# Reading an antibody interface on a Desulfovibrio carrier domain-containing protein

Target, a carrier domain-containing protein from Desulfovibrio: MRYDEISLKVREIVAHLFERDAATLSDDTLLMQDLPCESIDLLEVGVQLGATFHIFVDEERAFLRSLRYQLASAPDAAAFLREHYGHLDEARRQQLAAYYTDADGMALQSPLTLGDIAHWVEQALAATRQDA

Starting antibody Fv, heavy (VH) and light (VL): VH: QVQLQQSDAELVKPGASVKISCKASGYTSTLVSFHWVKQKPEQGLEWIGYILLRNGNTKYNEKFKGKATLTADKSSSTAYMQLNSLTSEDSAVYFCKMSPQNYWGQGTTLTVSS VL: DIVMTQSQKFMSTSLGNRVSVTCKASQNIYNFLAWFQQKPGQSPKTLIYSATTRHSGVPDRFTGSGSGTDFTLTINNVQSEDLAEYFCQQYFDSPLTFGGGTKLEIK

The predicted pose of the binder on its target:
Amino acid sequence: MRYDEISLKVREIVAHLFERDAATLSDDTLLMQDLPCESIDLLEVGVQLGATFHIFVDEERAFLRSLRYQLASAPDAAAFLREHYGHLDEARRQQLAAYYTDADGMALQSPLTLGDIAHWVEQALAATRQDA
Amino acid sequence: QVQLQQSDAELVKPGASVKISCKASGYTSTLVSFHWVKQKPEQGLEWIGYILLRNGNTKYNEKFKGKATLTADKSSSTAYMQLNSLTSEDSAVYFCKMSPQNYWGQGTTLTVSS
Amino acid sequence: DIVMTQSQKFMSTSLGNRVSVTCKASQNIYNFLAWFQQKPGQSPKTLIYSATTRHSGVPDRFTGSGSGTDFTLTINNVQSEDLAEYFCQQYFDSPLTFGGGTKLEIK
């Protein structure tokens, strides 16, 4: 499945769940701020992703859950992100590291985007194909 | 350089309301929040809450629910805090602080006097 | 609410000395701690975030240490411009809370 098809399906799932027009969503849409999504809503997003793509959804990595804690506990944020968040490109990993470790401490909102989810799904589908 | 410019000092009577502004310039982040902090010499610093500039989402310290109302205008990069039903206990310096990048406004002194 | 305790309200020192300001959290806050400096008549300035990371432009004589519940701001080679009040703040969980402050005085 091509990335643009994956991204479209992710936007359609989220548009349906949050009663939005999919045309107003993009890879840059912030789930927790723009919809807005709450933590419990991510459970339903996970269920729909699993059903749509026929995959097991690792919500910790797909939704950046607990990333704030993980980076606070990591001696090297960049290395941690490369090891555990390899579905994200280097620019995005640097942005997340800066958001949680180099910025001040009052930024309490998750920076999760639809693009982050779509890239995770792309990696998960590629891994399933290799096993076959 | 990030700069936060707050509105001028206010002298008001008990029972009134005021609206304090905080205008940001020079920031580069797309996910900006404004935090508000109350400072009284004898009581130290208290966090009031924050507002996210992008969509107006707020979070309040329970102590200030009903006292403070946070709003923002994305087009002017300005956050506002309205304080209602003022008493002498509300006399303080109020700071805004931007997050991320961690810059403070100059403070707005509120004096509530009969 | 997470209580931040700065047990010393006042500290006195001489120029060139080393001083340590302590801060204790009522629960584990990992490294989600900031230190602020407030000079008389001014707004606070951020010195340290993430418990140990100096904010841009902060002299290296300011160092932060600790994690979990016990944190320290150390000022080496105290200068006259370091006359200020120093606050810790946790940003692990809402409501964000501050320590009571420590005023540094020069004899």

The site spans the target's helical residues Q33, D34, R68, Y69, A72, S73, Y100 to A103, G105, M106 and L108, and its loop residues L30, D104 and Q109. Numbering is sequential along each chain, not by an antibody scheme.

Every structure and outcome here is computed, and none has experimental confirmation. Each round tests replacements on the incumbent, the best design so far.

## 1. Light position 31

Light N31, in CDR-L1, rests against target A72. If I introduce N to D at position 31, does binding go down?

Prediction: Yes, modelled binding drops. The variant cannot be placed reliably, so its contacts are unknown. A charge may be costly beside alanine's nonpolar methyl group.

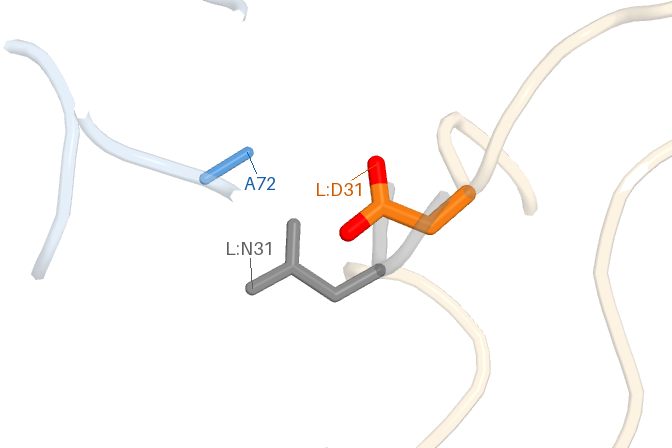
Light N to D at position 31 beside target A72, with the old side chain gray, the new one orange and the target's residues blue. These views use one predicted model apiece and draw its polar contacts as dashes; the text goes by what most predictions agree on, which may be fewer bonds.

## 2. Heavy position 101

Heavy Q101, in CDR-H3, makes no lasting target contact. Is Q to K at position 101 likely to make the binder stickier?

Prediction: No, it is likely about unchanged, and the incumbent stays. The pose is too uncertain to show whether the lysine finds a partner.

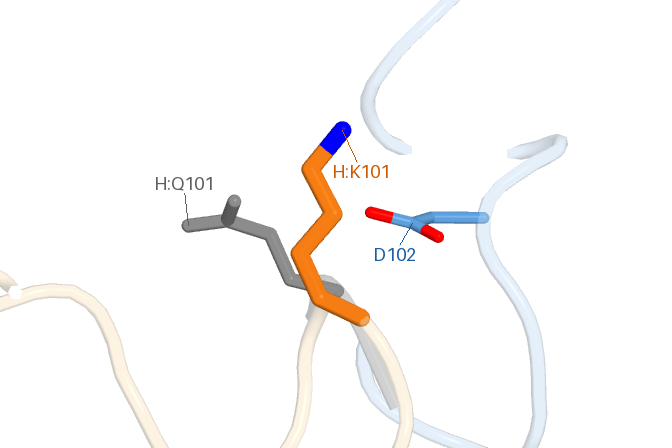
Heavy Q to K at position 101, with target D102.

## 3. Heavy position 99

Heavy S99, in CDR-H3, hydrogen-bonds to target D104. Does S to R at position 99 raise binding?

Prediction: It doesn't; it lowers computed binding. No dependable pose emerges. Arginine complements aspartate in charge, but may be too long to fit where serine does.

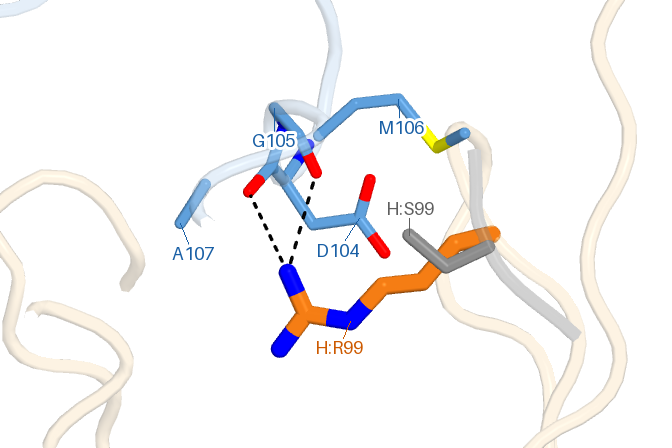
Heavy S to R at position 99, with target D104, G105, M106 and A107.

## 4. Heavy position 99 and light positions 31, 32 and 91

This round combines heavy S to D at position 99 with light N to L at position 31, F to Y at position 32 and Y to L at position 91. Heavy S99 bonds to target D104, light N31 touches target A72, and light F32 lies against target R68 and A72. Light Y91 contacts target G105 and hydrogen-bonds through its backbone to target R68. Does the set reduce binding?

Prediction: Yes, it reduces predicted binding, and the pose is unresolved. An aspartate facing target D104 could be repelled, but no single replacement can be blamed.

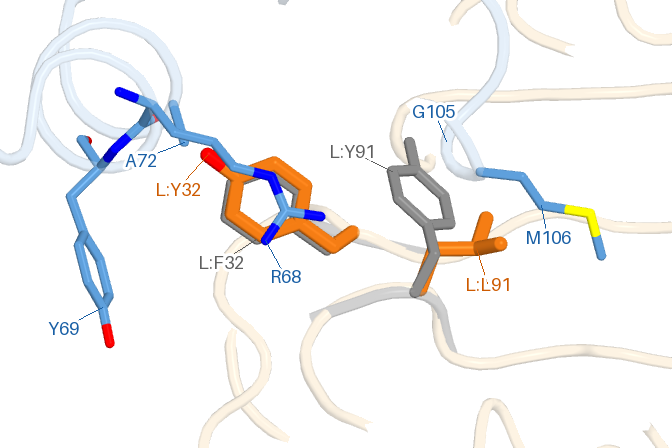
Light Y to L at position 91 and F to Y at position 32, laid onto the earlier design's pose, with target R68, Y69, A72, G105 and M106.

## 5. Heavy positions 50, 54 and 57 and light position 49

The heavy replacements, all in CDR-H2, are Y to W at position 50, R to Q at position 54 and N to A at position 57; the light one is Y to F at position 49, in the framework. Heavy Y50 touches target L108 and hydrogen-bonds to target Q109. Heavy R54 rests on target L30 and forms a salt bridge with target D34. Heavy N57 grazes target Q33, and light Y49 covers target T101 and D102. Would this variant hurt the binder's grip?

Prediction: No, modelled binding should hold about steady, and the incumbent stays. Heavy W50 lies against target M106 and Q109, while heavy Q54 loses steady contact. Heavy A57 and light F49 keep their predecessors' contacts. Gains and losses may cancel.

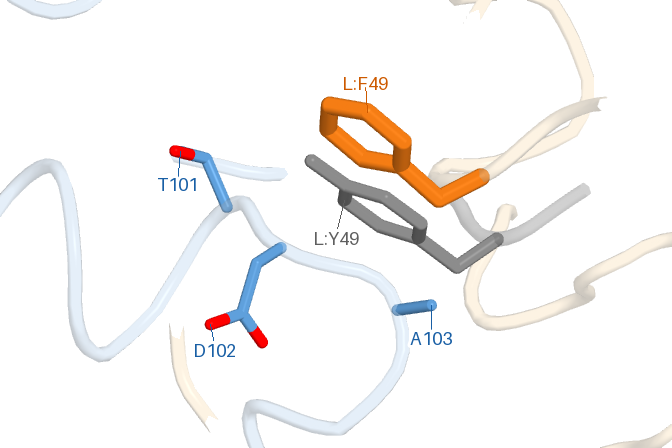
Light Y to F at position 49, with target T101, D102 and A103.

## 6. Heavy position 100

Heavy P100, in CDR-H3, only brushes target A103 and D104. Is P to T at position 100 predicted to improve on the incumbent?

Prediction: No, it is a step backward, with no trustworthy pose. Such faint contacts do not explain the loss; proline's rigid ring may help shape the loop.

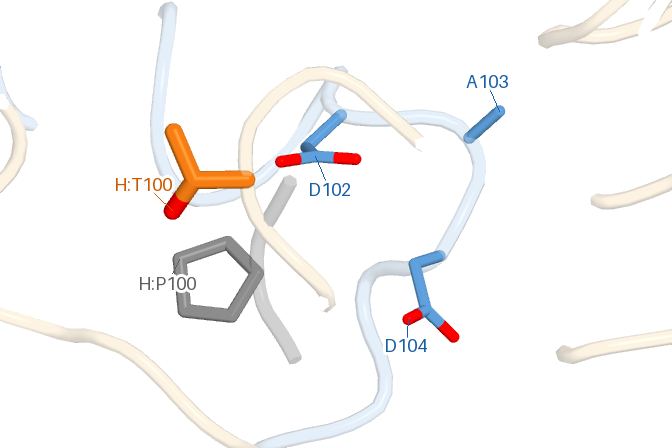
Heavy P to T at position 100, with target D102, A103 and D104.

## 7. Heavy positions 97 and 98 and light positions 31 and 32

Heavy K97 forms a salt bridge with target D104, which heavy M98 skims. Light N31 and F32 meet target A72, and the phenylalanine also meets target R68. If I introduce heavy K to T at position 97 and M to L at position 98, with light N to Q at position 31 and F to Y at position 32, does binding go down?

Prediction: Yes, computed binding drops, and the placement is uncertain. Threonine cannot form the salt bridge, a plausible cost that this round does not isolate.

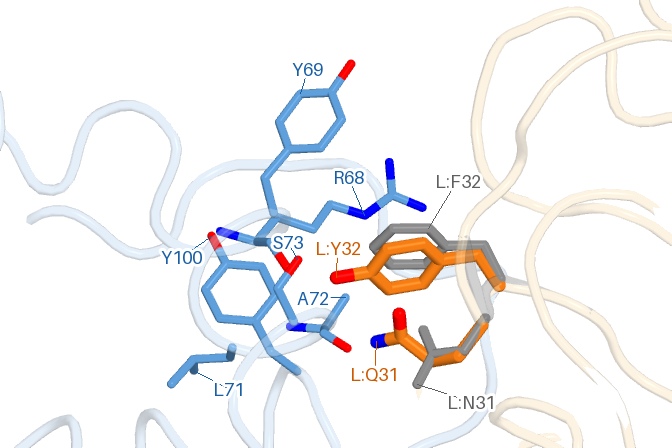
Light F to Y at position 32 and N to Q at position 31, laid onto the earlier design's pose, with target R68, Y69, L71, A72, S73 and Y100.

## 8. Light position 91

Light Y91, in CDR-L3, sits against target G105, its backbone bonded to target R68. Is Y to F at position 91 likely to make the binder stickier?

Prediction: Yes, likely stickier, and this variant becomes the incumbent. Light F91 keeps the backbone bond and now meets target A103 and D104, although heavy Y50 leaves target L108. Removing the hydroxyl may let the ring settle more comfortably.

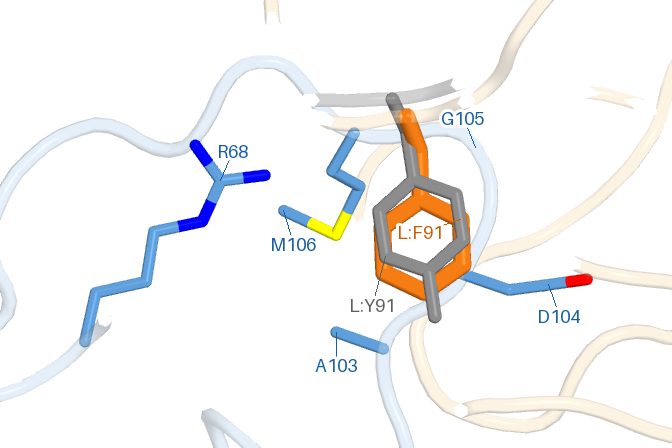
Light Y to F at position 91, with target R68, A103, D104, G105 and M106.

## 9. Heavy positions 33 and 101 and light positions 49 and 92

Heavy S33, in CDR-H1, has no stable contact, and heavy Q101 grazes target D102. Light Y49 covers target T101 and D102; light F92 touches target Y69 and bonds through its backbone to target R68. Do heavy S to L at position 33 and Q to K at position 101, with light Y to I at position 49 and F to R at position 92, raise binding?

Prediction: They do, by a large predicted margin, and all four enter the incumbent. Heavy L33 packs against target G105 and M106, and heavy L31 gains target L30 and M106, while heavy Y50 loses target A107. Heavy K101 only grazes target D102, and light I49 only grazes target T101. Light R92 keeps the backbone bond but leaves target Y69. Nonpolar cover for the methionine may help, though the credit belongs to the group.

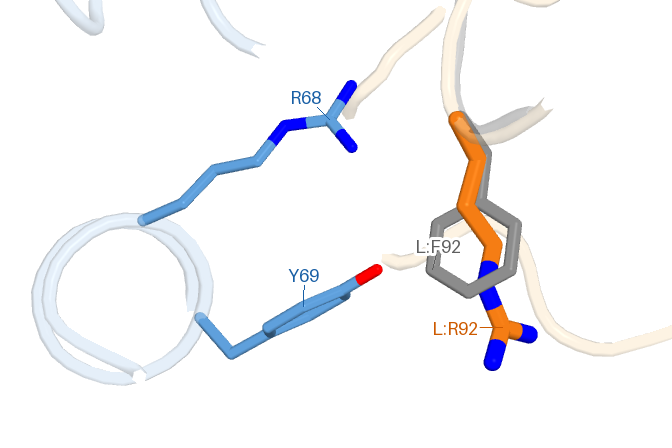
Light F to R at position 92, with target R68 and Y69.

## 10. Heavy position 31

Heavy L31, in CDR-H1, nestles against target L30, Q33 and M106. Does L to R at position 31 reduce binding?

Prediction: Yes, it sharply reduces modelled binding. The arginine retains only target L30. A long, charged side chain probably suits this largely greasy patch poorly.

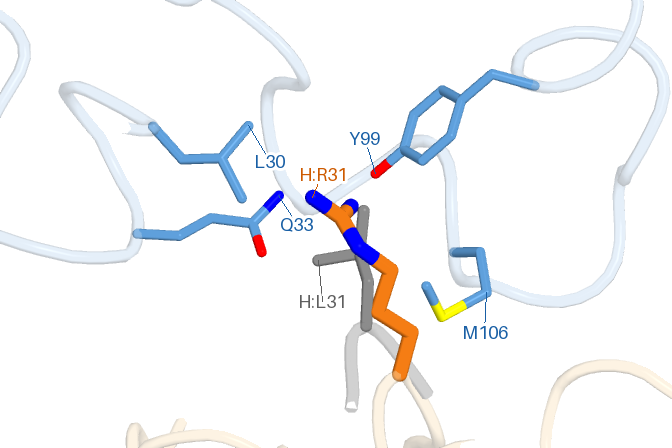
Heavy L to R at position 31, with target L30, Q33, Y99 and M106.

## 11. Heavy position 54

Heavy R54 lies on target L30 and pairs with target D34. Would R to Q at position 54, on its own, hurt the binder's grip?

Prediction: Yes, predicted binding weakens greatly. Glutamine just brushes target D28 and L30. Heavy L31 loses target L30 and Q33, and heavy L52 also loses the latter. Heavy Y50 gains packing on target L108 and Q109, and heavy N55 bonds to target D34, apparently without making up for the salt bridge. In round 5, the companion replacements or the different background may have masked this cost.

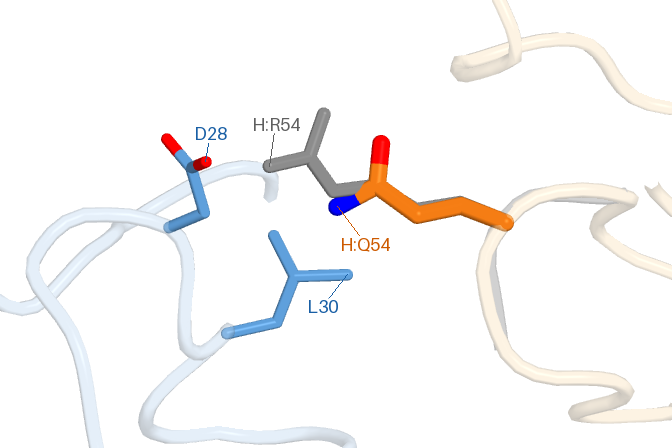
Heavy R to Q at position 54, with the old binder laid onto the new pose and target D28 and L30 drawn.

## 12. Heavy position 54

Heavy R54 still touches target L30 and bridges to target D34. Is R to I at position 54 predicted to improve on the incumbent?

Prediction: No, it is a large step backward. Isoleucine scarcely reaches target L30, and heavy L31 and L52 lose the same contacts as before, despite new packing by heavy Y50 on target Q109 and heavy S99 on target A103. Arginine's reach and charge seem to steady this edge of the incumbent.

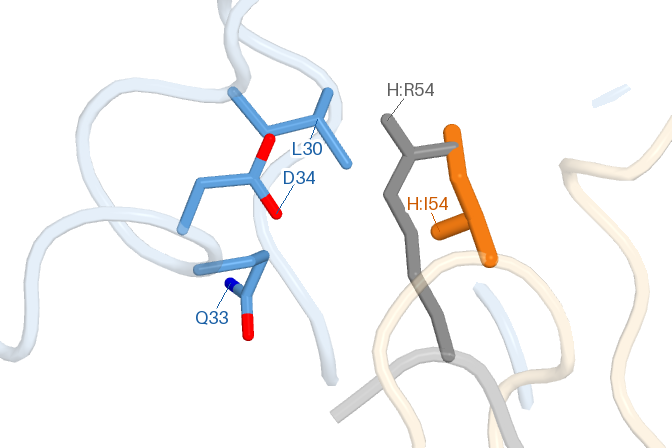
Heavy R to I at position 54, with target L30, Q33 and D34.

## 13. Heavy position 102

Heavy N102, in CDR-H3, hydrogen-bonds to the backbone of target D102. If I introduce N to S at position 102, does binding go down?

Prediction: No, computed binding goes up, and the serine joins the incumbent. It hydrogen-bonds to target D104, while heavy S99 gains packing on target G105 and M106. The shorter side chain may let the loop sit closer.

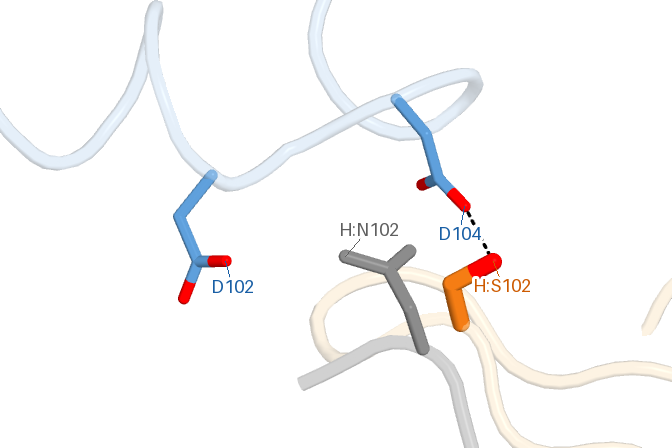
Heavy N to S at position 102, with target D102 and D104.

## 14. Heavy position 99

Heavy S99 bonds to target D104 and fits against target G105 and M106. Is S to T at position 99 likely to make the binder stickier?

Prediction: No, likely less sticky, so the incumbent stays. Threonine touches all three residues, but its hydrogen bond goes to the backbone of target M106 instead of target D104. Together with round 3, this suggests little room beyond serine.

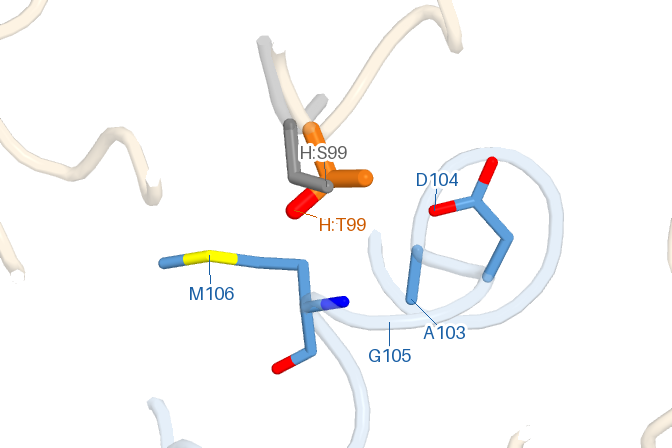
Heavy S to T at position 99, with target A103, D104, G105 and M106.

## The best design and what the target wants

The best design comes from round 13: VH: QVQLQQSDAELVKPGASVKISCKASGYTSTLVLFHWVKQKPEQGLEWIGYILLRNGNTKYNEKFKGKATLTADKSSSTAYMQLNSLTSEDSAVYFCKMSPKSYWGQGTTLTVSS VL: DIVMTQSQKFMSTSLGNRVSVTCKASQNIYNFLAWFQQKPGQSPKTLIISATTRHSGVPDRFTGSGSGTDFTLTINNVQSEDLAEYFCQQFRDSPLTFGGGTKLEIK

It carries heavy L33, K101 and S102 and light I49, F91 and R92. Its modelled interface is confident, and it is predicted to bind far better than the start.

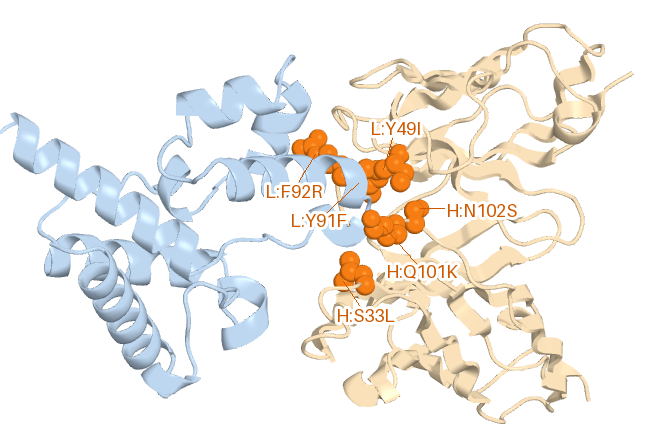
The whole final complex, with the target pale blue, the binder pale orange and side chains that differ from the start as orange spheres.

The predictions favor positive charges facing the target's aspartates: heavy R54 at D34, heavy K97 at D104 and heavy K101 at D102, though that last lysine brings no gain alone in round 2. Small hydroxyl side chains, heavy S99 and S102, supply hydrogen bonds to target D104.

Around target M106, they favor nonpolar cover from heavy L31, L33 and P100. On the light chain, they favor F91 against target D104 and G105, with neutral N31 and aromatic F32 by target A72. Light positions 91 and 92 hold target R68 through backbone bonds that survive the retained replacements.

They argue against charge at heavy position 31, aspartate at light position 31, enlarging heavy S99, giving up heavy P100, and trading heavy R54 alone for a neutral residue.